# Reworking a nanobody against a DUF1064 protein

One arginine on a strand of the target, a DUF1064 domain-containing protein from Planctomycetia, meets three nanobody residues at once, through two hydrogen bonds and a salt bridge. Everything said here about binding comes from predicted structures, and nothing was measured.

Target sequence: MNATEKRFEQNVLWTLKAAGEVKSWRYEAVKFRLANNTFYTPDFMVNRADGLVEFVDVKGSGGWEQHTRIKIKVCAEQYPEFVFAGYTEARGSRNRGEFNREEF

Starting nanobody: QVQLVESGGGLVQAGDSLRLSCAASGRTLSNYNVAWFRQAPGKEREFVAAIIWSGDIEYYADSVRGRFTISKDNAKNTVNLRMNSLKSEDTAIYYCAAGRGRPLVGLDNPSQYDYWGQGTQVTVSS

The predicted pose of the binder on its target:
Amino acid sequence: MNATEKRFEQNVLWTLKAAGEVKSWRYEAVKFRLANNTFYTPDFMVNRADGLVEFVDVKGSGGWEQHTRIKIKVCAEQYPEFVFAGYTEARGSRNRGEFNREEF
Amino acid sequence: QVQLVESGGGLVQAGDSLRLSCAASGRTLSNYNVAWFRQAPGKEREFVAAIIWSGDIEYYADSVRGRFTISKDNAKNTVNLRMNSLKSEDTAIYYCAAGRGRPLVGLDNPSQYDYWGQGTQVTVSS
């Protein structure tokens, strides 16, 4: 788990758990097979309090690689029963540890 | 109605690789979620990895992610566990288990599985 993912876990996931919005999560617990020899492993599997399972990918302020975004979109279409979201850390050292959510 | 037989266990050195196989008879595994569990001496049985019936979703325990790979071979009616970078903590009896479709949450719960193999011993010496 890299430093950005650790800040996400501490600042977002633990905060949501304390607020009763998230029950639990697992780091890199699930690997999706999208096609032959093509896989996507979300950074987190999140068990939401509303009963939905949300898969989260976390990025630093530098943004998303195109192939990662494509894989997330493929998963979101194949598994409408799950939520897929990306979190991007805000730019600048004063905003470090703050994340913006995009749902796919 | 499903019989499961594990194979491929043995004695290996830390850092080695090993491949376990779970062969099914009675029914095809194509409609079953399949998991590996393990039990070390004096410990409770713990979840290792699972693959859903379609083969499209693999689920791993924290202790094995990045080192172990579960895969499904419908033609041979088997599920395999490739274990890389083995550690002494991986020493256990490994059990294959099969159960009918359930949500992704709960694949690590033994109660989700109706059929269990007899187990195969894996021993990792340092």

Numbering is sequential along each chain, not an antibody scheme. The target's arginine is Arg26, and its partners are the nanobody's Tyr59, Tyr60 and Asp62. Alongside it, the nanobody's Asp56, Glu58 and Tyr60 pair backbone to backbone with target Arg33, Lys31 and Ala29. All mutations are in the nanobody, and the residues they touch are the target's.

Mutant 1. Ile57 to Gly removes a CDR2 side chain that rests against Phe32 and Tyr79. Predicted affinity falls sharply, and no reliable complex emerges. Glycine probably leaves these aromatic rings uncovered and loosens the paired backbone.

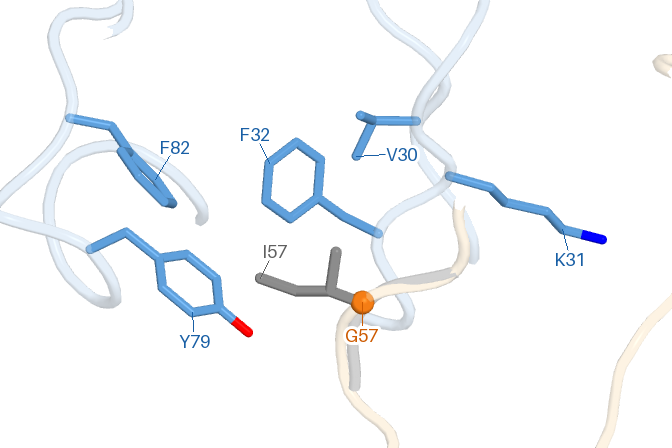
Ile57 to Gly on the earlier pose, with the old side chain gray, the new residue orange, and target residues including Phe32 and Tyr79 blue. In every panel, a dashed line is a polar contact in that particular model; the discussion ignores those that don't recur across predictions.

Mutant 2. Asp56 to Gln, Ile57 to Tyr and Glu58 to Ser rewrite the stretch facing Arg33, Phe32, Tyr79 and Lys31. The calculation strongly disfavors the trio and cannot place the nanobody with confidence. Tyrosine may crowd the aromatic patch, but any of the three could be responsible.

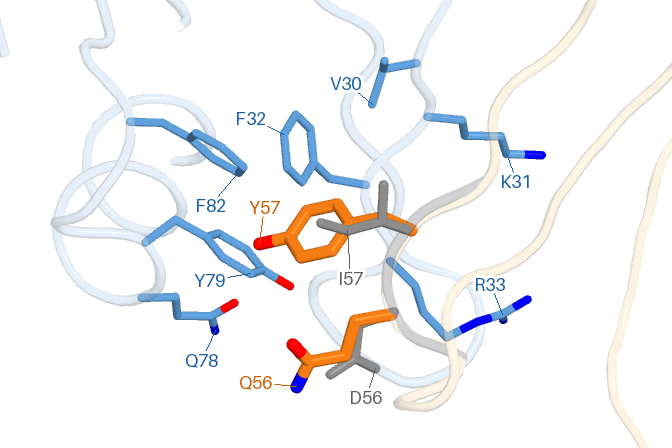
Ile57 to Tyr and Asp56 to Gln on the earlier pose, near target Phe32, Arg33 and Tyr79.

Mutant 3. Glu58 to Thr shortens the side chain lying along Lys31, while Tyr59 to Phe removes the hydroxyl bonded to Arg26. The pair is predicted to diminish binding greatly. With no dependable structure, the missing hydrogen bond is only a plausible cause.

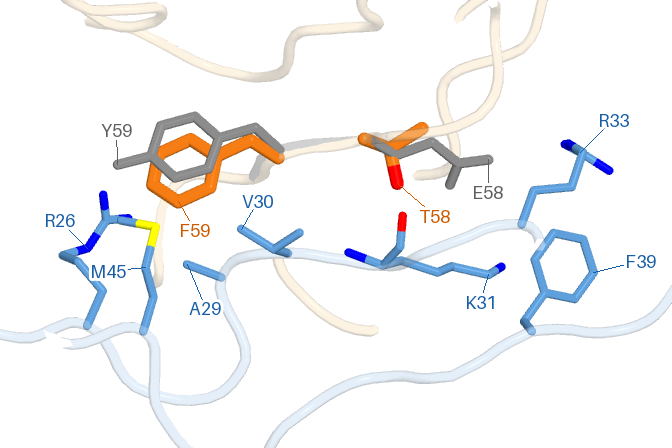
Tyr59 to Phe and Glu58 to Thr on the earlier pose, near target Arg26 and Lys31.

Mutant 4. Ile57 to Trp enlarges the residue against Phe32 and Tyr79, and Leu104 to Met alters CDR3's contact with Val30, Met45, Phe55 and Phe82. Predicted affinity falls steeply, and the docking becomes uncertain. Both replacements are hydrophobic, so shape may be the problem.

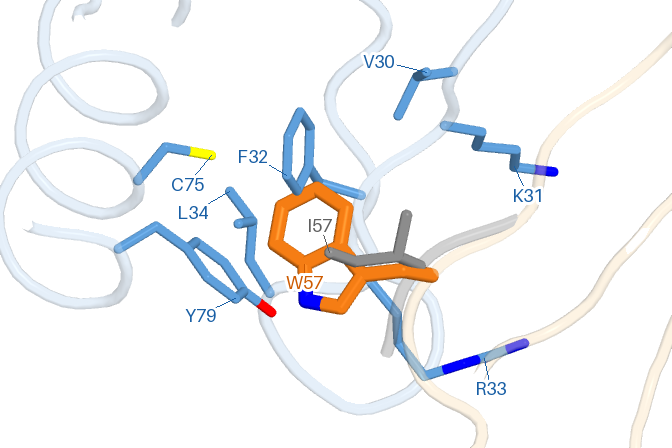
Ile57 to Trp on the earlier pose, near target Phe32, Leu34 and Tyr79.

Mutant 5. Glu58 to Ile puts a branched side chain beside Lys31, and Asp108 to Glu lengthens a residue that grazes Arg26. This combination is heavily disfavored by the calculation. No convincing complex forms, so contacts cannot explain the loss.

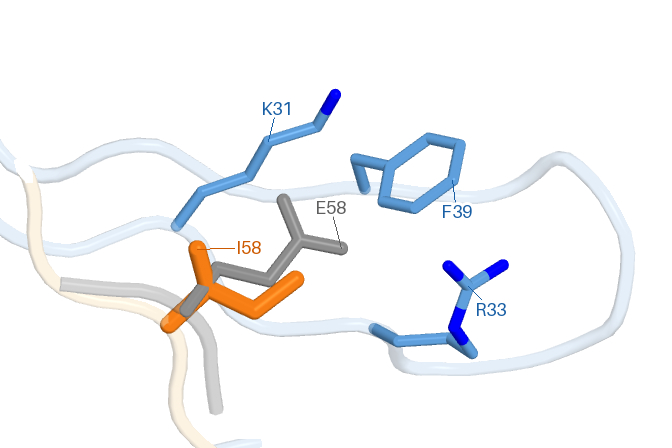
Glu58 to Ile on the earlier pose, near target Lys31, Arg33 and Phe39.

Mutant 6. Gly55 to Glu changes a residue that brushes Arg33, Asp56 to Pro changes that arginine's backbone partner, and Leu104 to Ile reshapes the contact around Met45 and Phe82. A large fall in predicted affinity follows, with no trustworthy pose. Proline lacks an amide hydrogen and restricts the backbone, so it may disturb the pairing.

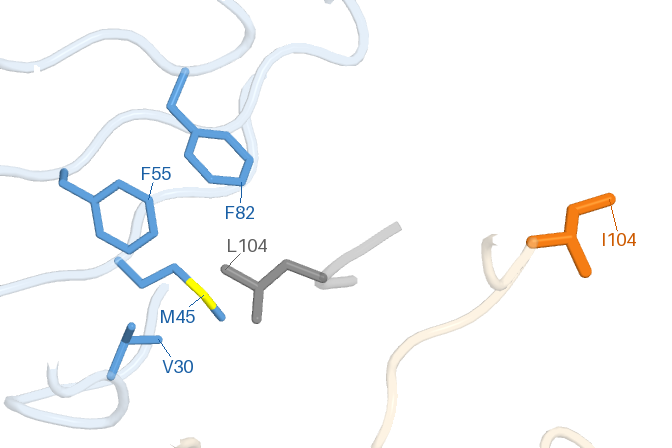
Leu104 to Ile on the earlier pose, near target Val30, Met45, Phe55 and Phe82.

Mutant 7. Glu58 to Met replaces the acid lying along Lys31, and Arg102 to Ser changes a CDR3 residue with no lasting target contact. Predicted affinity rises, making this the best design so far. Met58 keeps both the backbone bond and the packing with Lys31 and also reaches Phe39, while Tyr59 settles against Arg26. A flexible nonpolar chain plausibly suits that aromatic ring, though Ser102 may contribute.

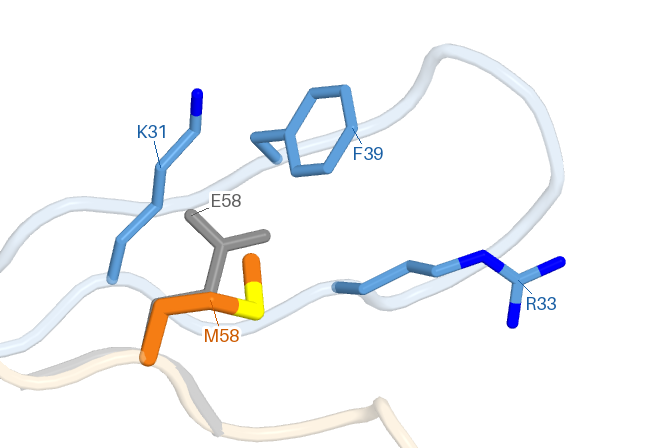
Glu58 to Met, near target Lys31, Arg33 and Phe39.

Mutant 8. Gly55 to Met adds a side chain where the nanobody only skims Arg33. Against the new best design so far, it is predicted to diminish binding severely. The pose is unresolved; perhaps this version of the nanobody relies on glycine's backbone freedom.

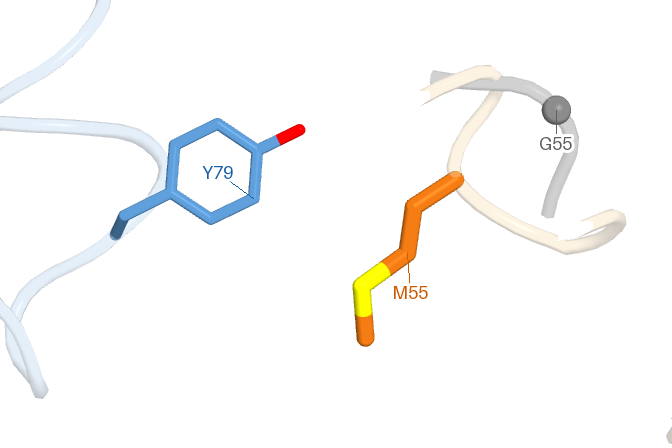
Gly55 to Met on the earlier pose, near target Tyr79.

Mutant 9. Ile57 to Val, Met58 to Tyr and Tyr59 to Lys change the contacts with Phe32 and Tyr79, with Lys31 and Phe39, and around Arg26, respectively. The calculation strongly disfavors them and finds no settled arrangement. Repulsion between the new lysine and Arg26 is one possible reason.

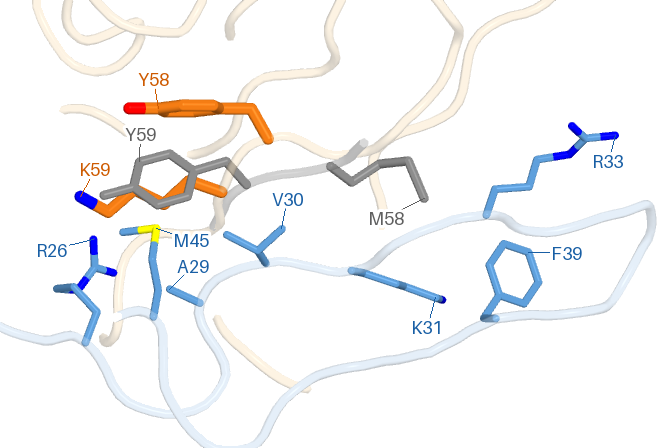
Tyr59 to Lys and Met58 to Tyr on the earlier pose, near target Arg26, Lys31 and Phe39.

Mutant 10. Tyr59 to Gln, alone, replaces a residue that bonds to Arg26 and lies against it, Ala29, Val30 and Met45. Predicted affinity falls a long way, leaving no credible pose. Glutamine can form hydrogen bonds, but probably cannot match the ring's reach and broad packing surface.

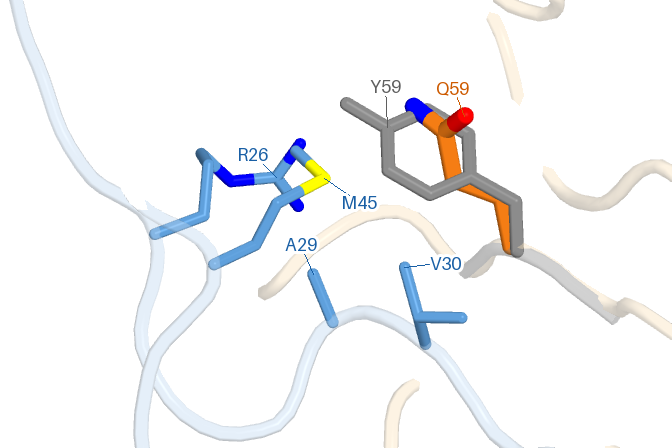
Tyr59 to Gln on the earlier pose, near target Arg26, Ala29, Val30 and Met45.

Mutant 11. Asp56 to Ser, Tyr59 to Asn and Leu104 to Gly shrink three residues: a salt-bridge partner of Arg33, the ring beside Arg26, and the leucine touching Val30, Phe55 and Phe82. They are predicted to diminish binding drastically. The nanobody's placement becomes unreliable, probably because so much contact surface is gone.

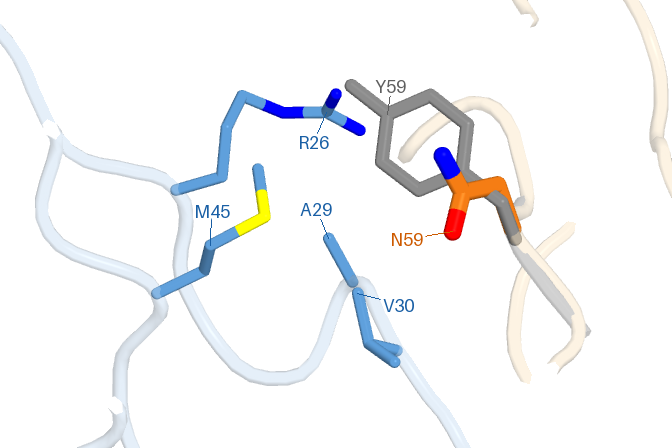
Tyr59 to Asn on the earlier pose, near target Arg26, Val30 and Met45.

Mutant 12. Val105 to Pro changes a CDR3 residue that has no consistent contact with the target. The calculation favors it, and it joins the best design so far. Pro105 only brushes Asn47 and Val53, which hardly explains the gain. It may instead stiffen the loop next to the nanobody's Leu104.

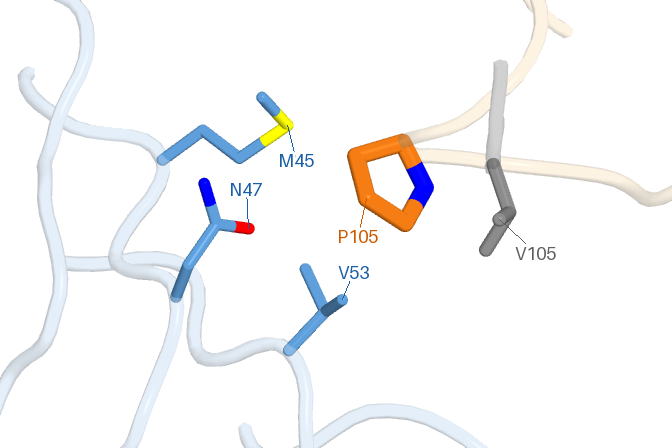
Val105 to Pro, near target Met45, Asn47 and Val53.

Mutant 13. Gly55 to Met, at the fringe of Arg33, comes with Gly101 to Ser and Gln112 to Glu, at positions without stable target contacts. The three are predicted to boost binding, and all carry forward. Met55 lies against Tyr79 and bonds to it through its own backbone. Asp56 gains packing with Arg33 and Ile57 with Phe82, while Tyr59 loses its packing with Arg26 but keeps the hydrogen bond. Given mutant 8, methionine here seems to depend on Pro105, Ser101, Glu112 or some combination.

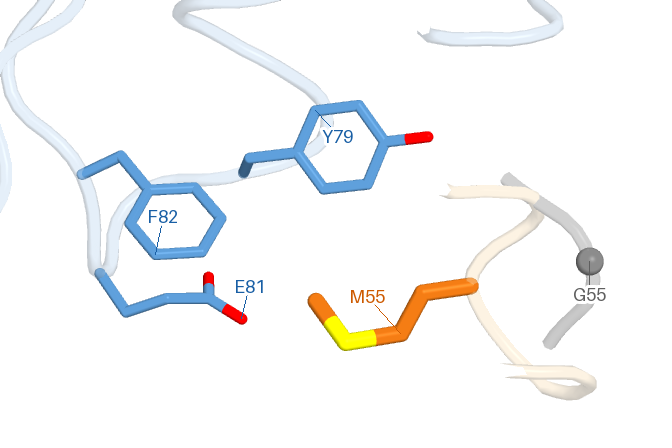
Gly55 to Met, with the old binder laid onto the new pose, near target Tyr79, Glu81 and Phe82.

Mutant 14. Ile57 to Glu puts an acid against Phe32, Tyr79 and Phe82, and Met58 to Ile changes the contact with Lys31 and Phe39. Predicted affinity falls sharply, and no clear binding mode remains. Burying a charge among aromatic rings is likely costly, though Ile58 may share the blame.

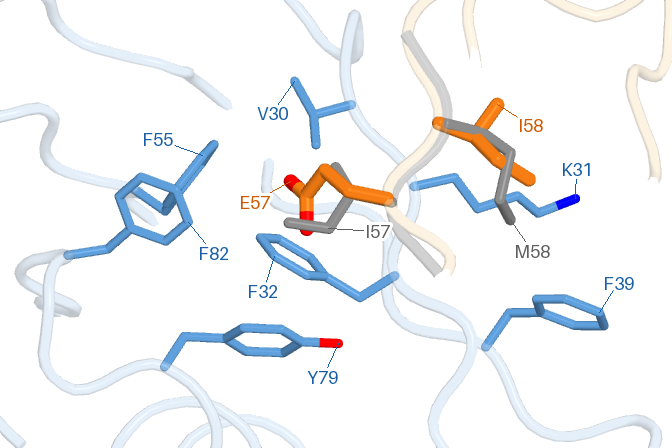
Ile57 to Glu and Met58 to Ile on the earlier pose, near target Lys31, Phe32, Phe39 and Tyr79.

Mutant 15. Met58 to Leu swaps the side chain touching Lys31 and Phe39, and Tyr59 to Phe takes away the hydroxyl bonded to Arg26. The pair is strongly disfavored by the calculation. Leu58 holds Lys31 but misses Phe39, and Phe59 keeps its packing and leans on Arg26 without bonding to it. The nanobody's Arg65 also loses a hydrogen bond to the backbone of Tyr27. Any of these losses could matter.

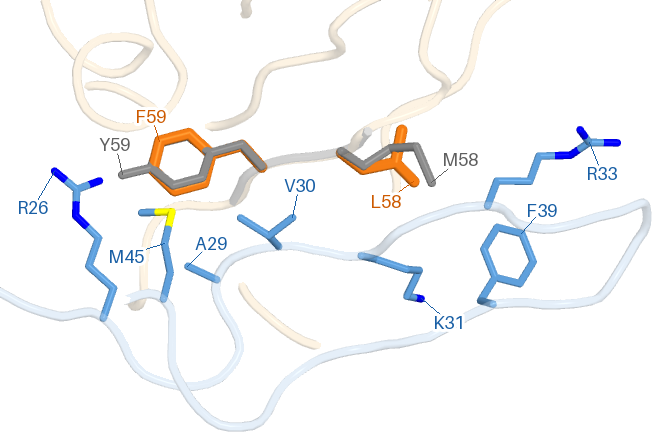
Tyr59 to Phe and Met58 to Leu, near target Arg26, Lys31 and Phe39.

Mutant 16. Met55 to Lys changes the residue on Tyr79, and Ile57 to Met the one against Phe32, Tyr79 and Phe82. Predicted affinity falls. Both positions keep their partners, Lys55 adds a salt bridge to Glu81, and Tyr59 regains packing with Arg26, so the contacts do not explain the decline.

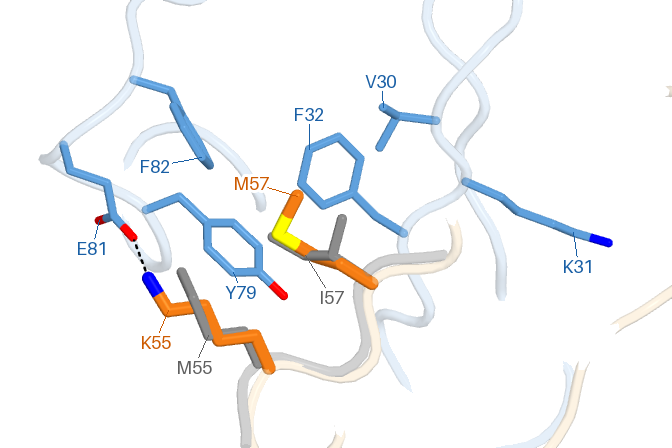
Ile57 to Met and Met55 to Lys, near target Phe32, Tyr79, Glu81 and Phe82.

Mutant 17. Met58 to Glu restores the acid at the position touching Lys31 and Phe39. It comes with Ser101 to Ala, which has no regular partner, and Pro105 to Thr, where proline grazes Met45 and Asn47. The set is predicted to diminish binding greatly. Glu58 forms a salt bridge with Lys31 but loses Phe39, Thr105 skims Asn47, and Met55 picks up Phe82. Losing the Phe39 contact or proline's rigidity may outweigh the additions.

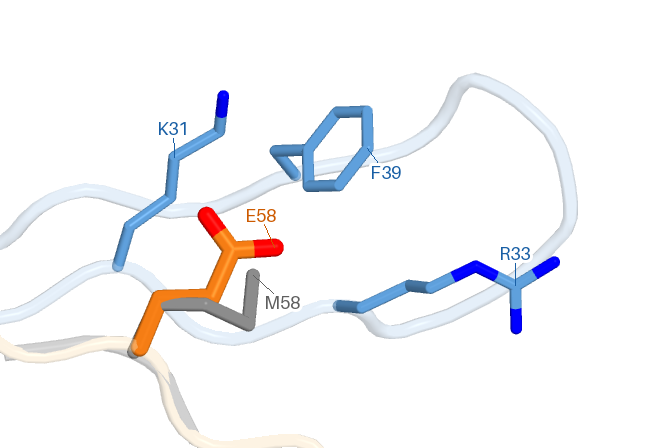
Met58 to Glu, near target Lys31, Arg33 and Phe39.

Mutant 18. Tyr59 to Phe alters the hydrogen-bond partner of Arg26, and Pro105 to Ser replaces a light contact with Met45 and Asn47. Predicted affinity falls steeply. Phe59 sits against Arg26, Ala29, Val30 and Met45 without the hydrogen bond, and Ser105 makes no persistent contact. The missing hydroxyl, a looser loop or both could be responsible.

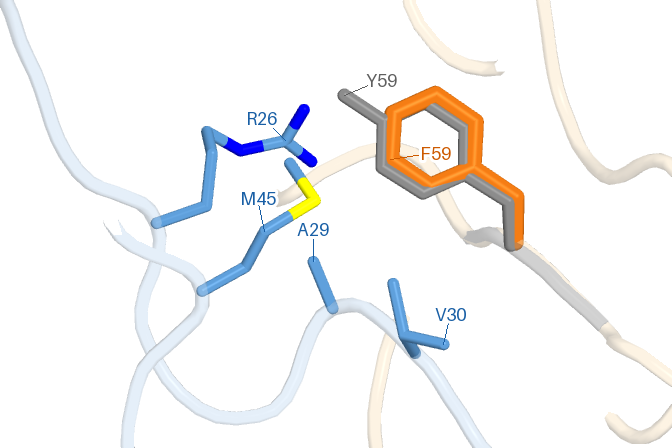
Tyr59 to Phe, near target Arg26, Ala29, Val30 and Met45.

The best design overall is mutant 13, which carries Gly55 to Met, Glu58 to Met, Gly101 to Ser, Arg102 to Ser, Val105 to Pro and Gln112 to Glu. Its predicted binding is far better than the starting nanobody's, although confidence in the modelled interface is only moderate.

Final sequence: QVQLVESGGGLVQAGDSLRLSCAASGRTLSNYNVAWFRQAPGKEREFVAAIIWSMDIMYYADSVRGRFTISKDNAKNTVNLRMNSLKSEDTAIYYCAAGRSSPLPGLDNPSEYDYWGQGTQVTVSS

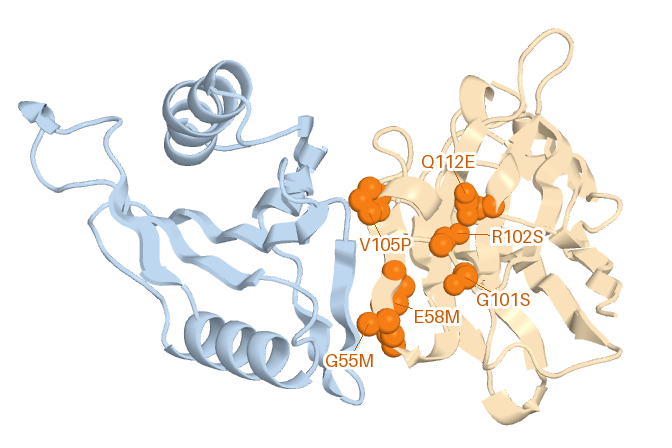
The final complex, with the target pale blue, the nanobody pale orange, and side chains that differ from the start as orange spheres.

For this target, the predictions favor a binder whose residues 56, 58 and 60 pair with the target backbone at Arg33, Lys31 and Ala29. Along that stretch they favor nonpolar side chains of particular shapes: isoleucine at 57 for Phe32, Tyr79 and Phe82, and methionine at 58 to reach Phe39. Tyrosine at 59 supplies both a packing ring and a bond to Arg26. The binder's Asp56, Asp62 and Arg65 form salt bridges with Arg33, Arg26 and Glu28, though positions 62 and 65 are never varied.

In CDR3, the favored design keeps leucine at 104 against Met45 and Phe82, with proline beside it. Methionine at 55 can extend the interface over Tyr79, but is favored only alongside other CDR3 mutations. The calculations argue against stripping the side chain from 57 or the ring from 59. Less directly, since these mutations come in groups, they argue against dropping the Tyr59 hydroxyl or trading nonpolar residues for extra salt bridges.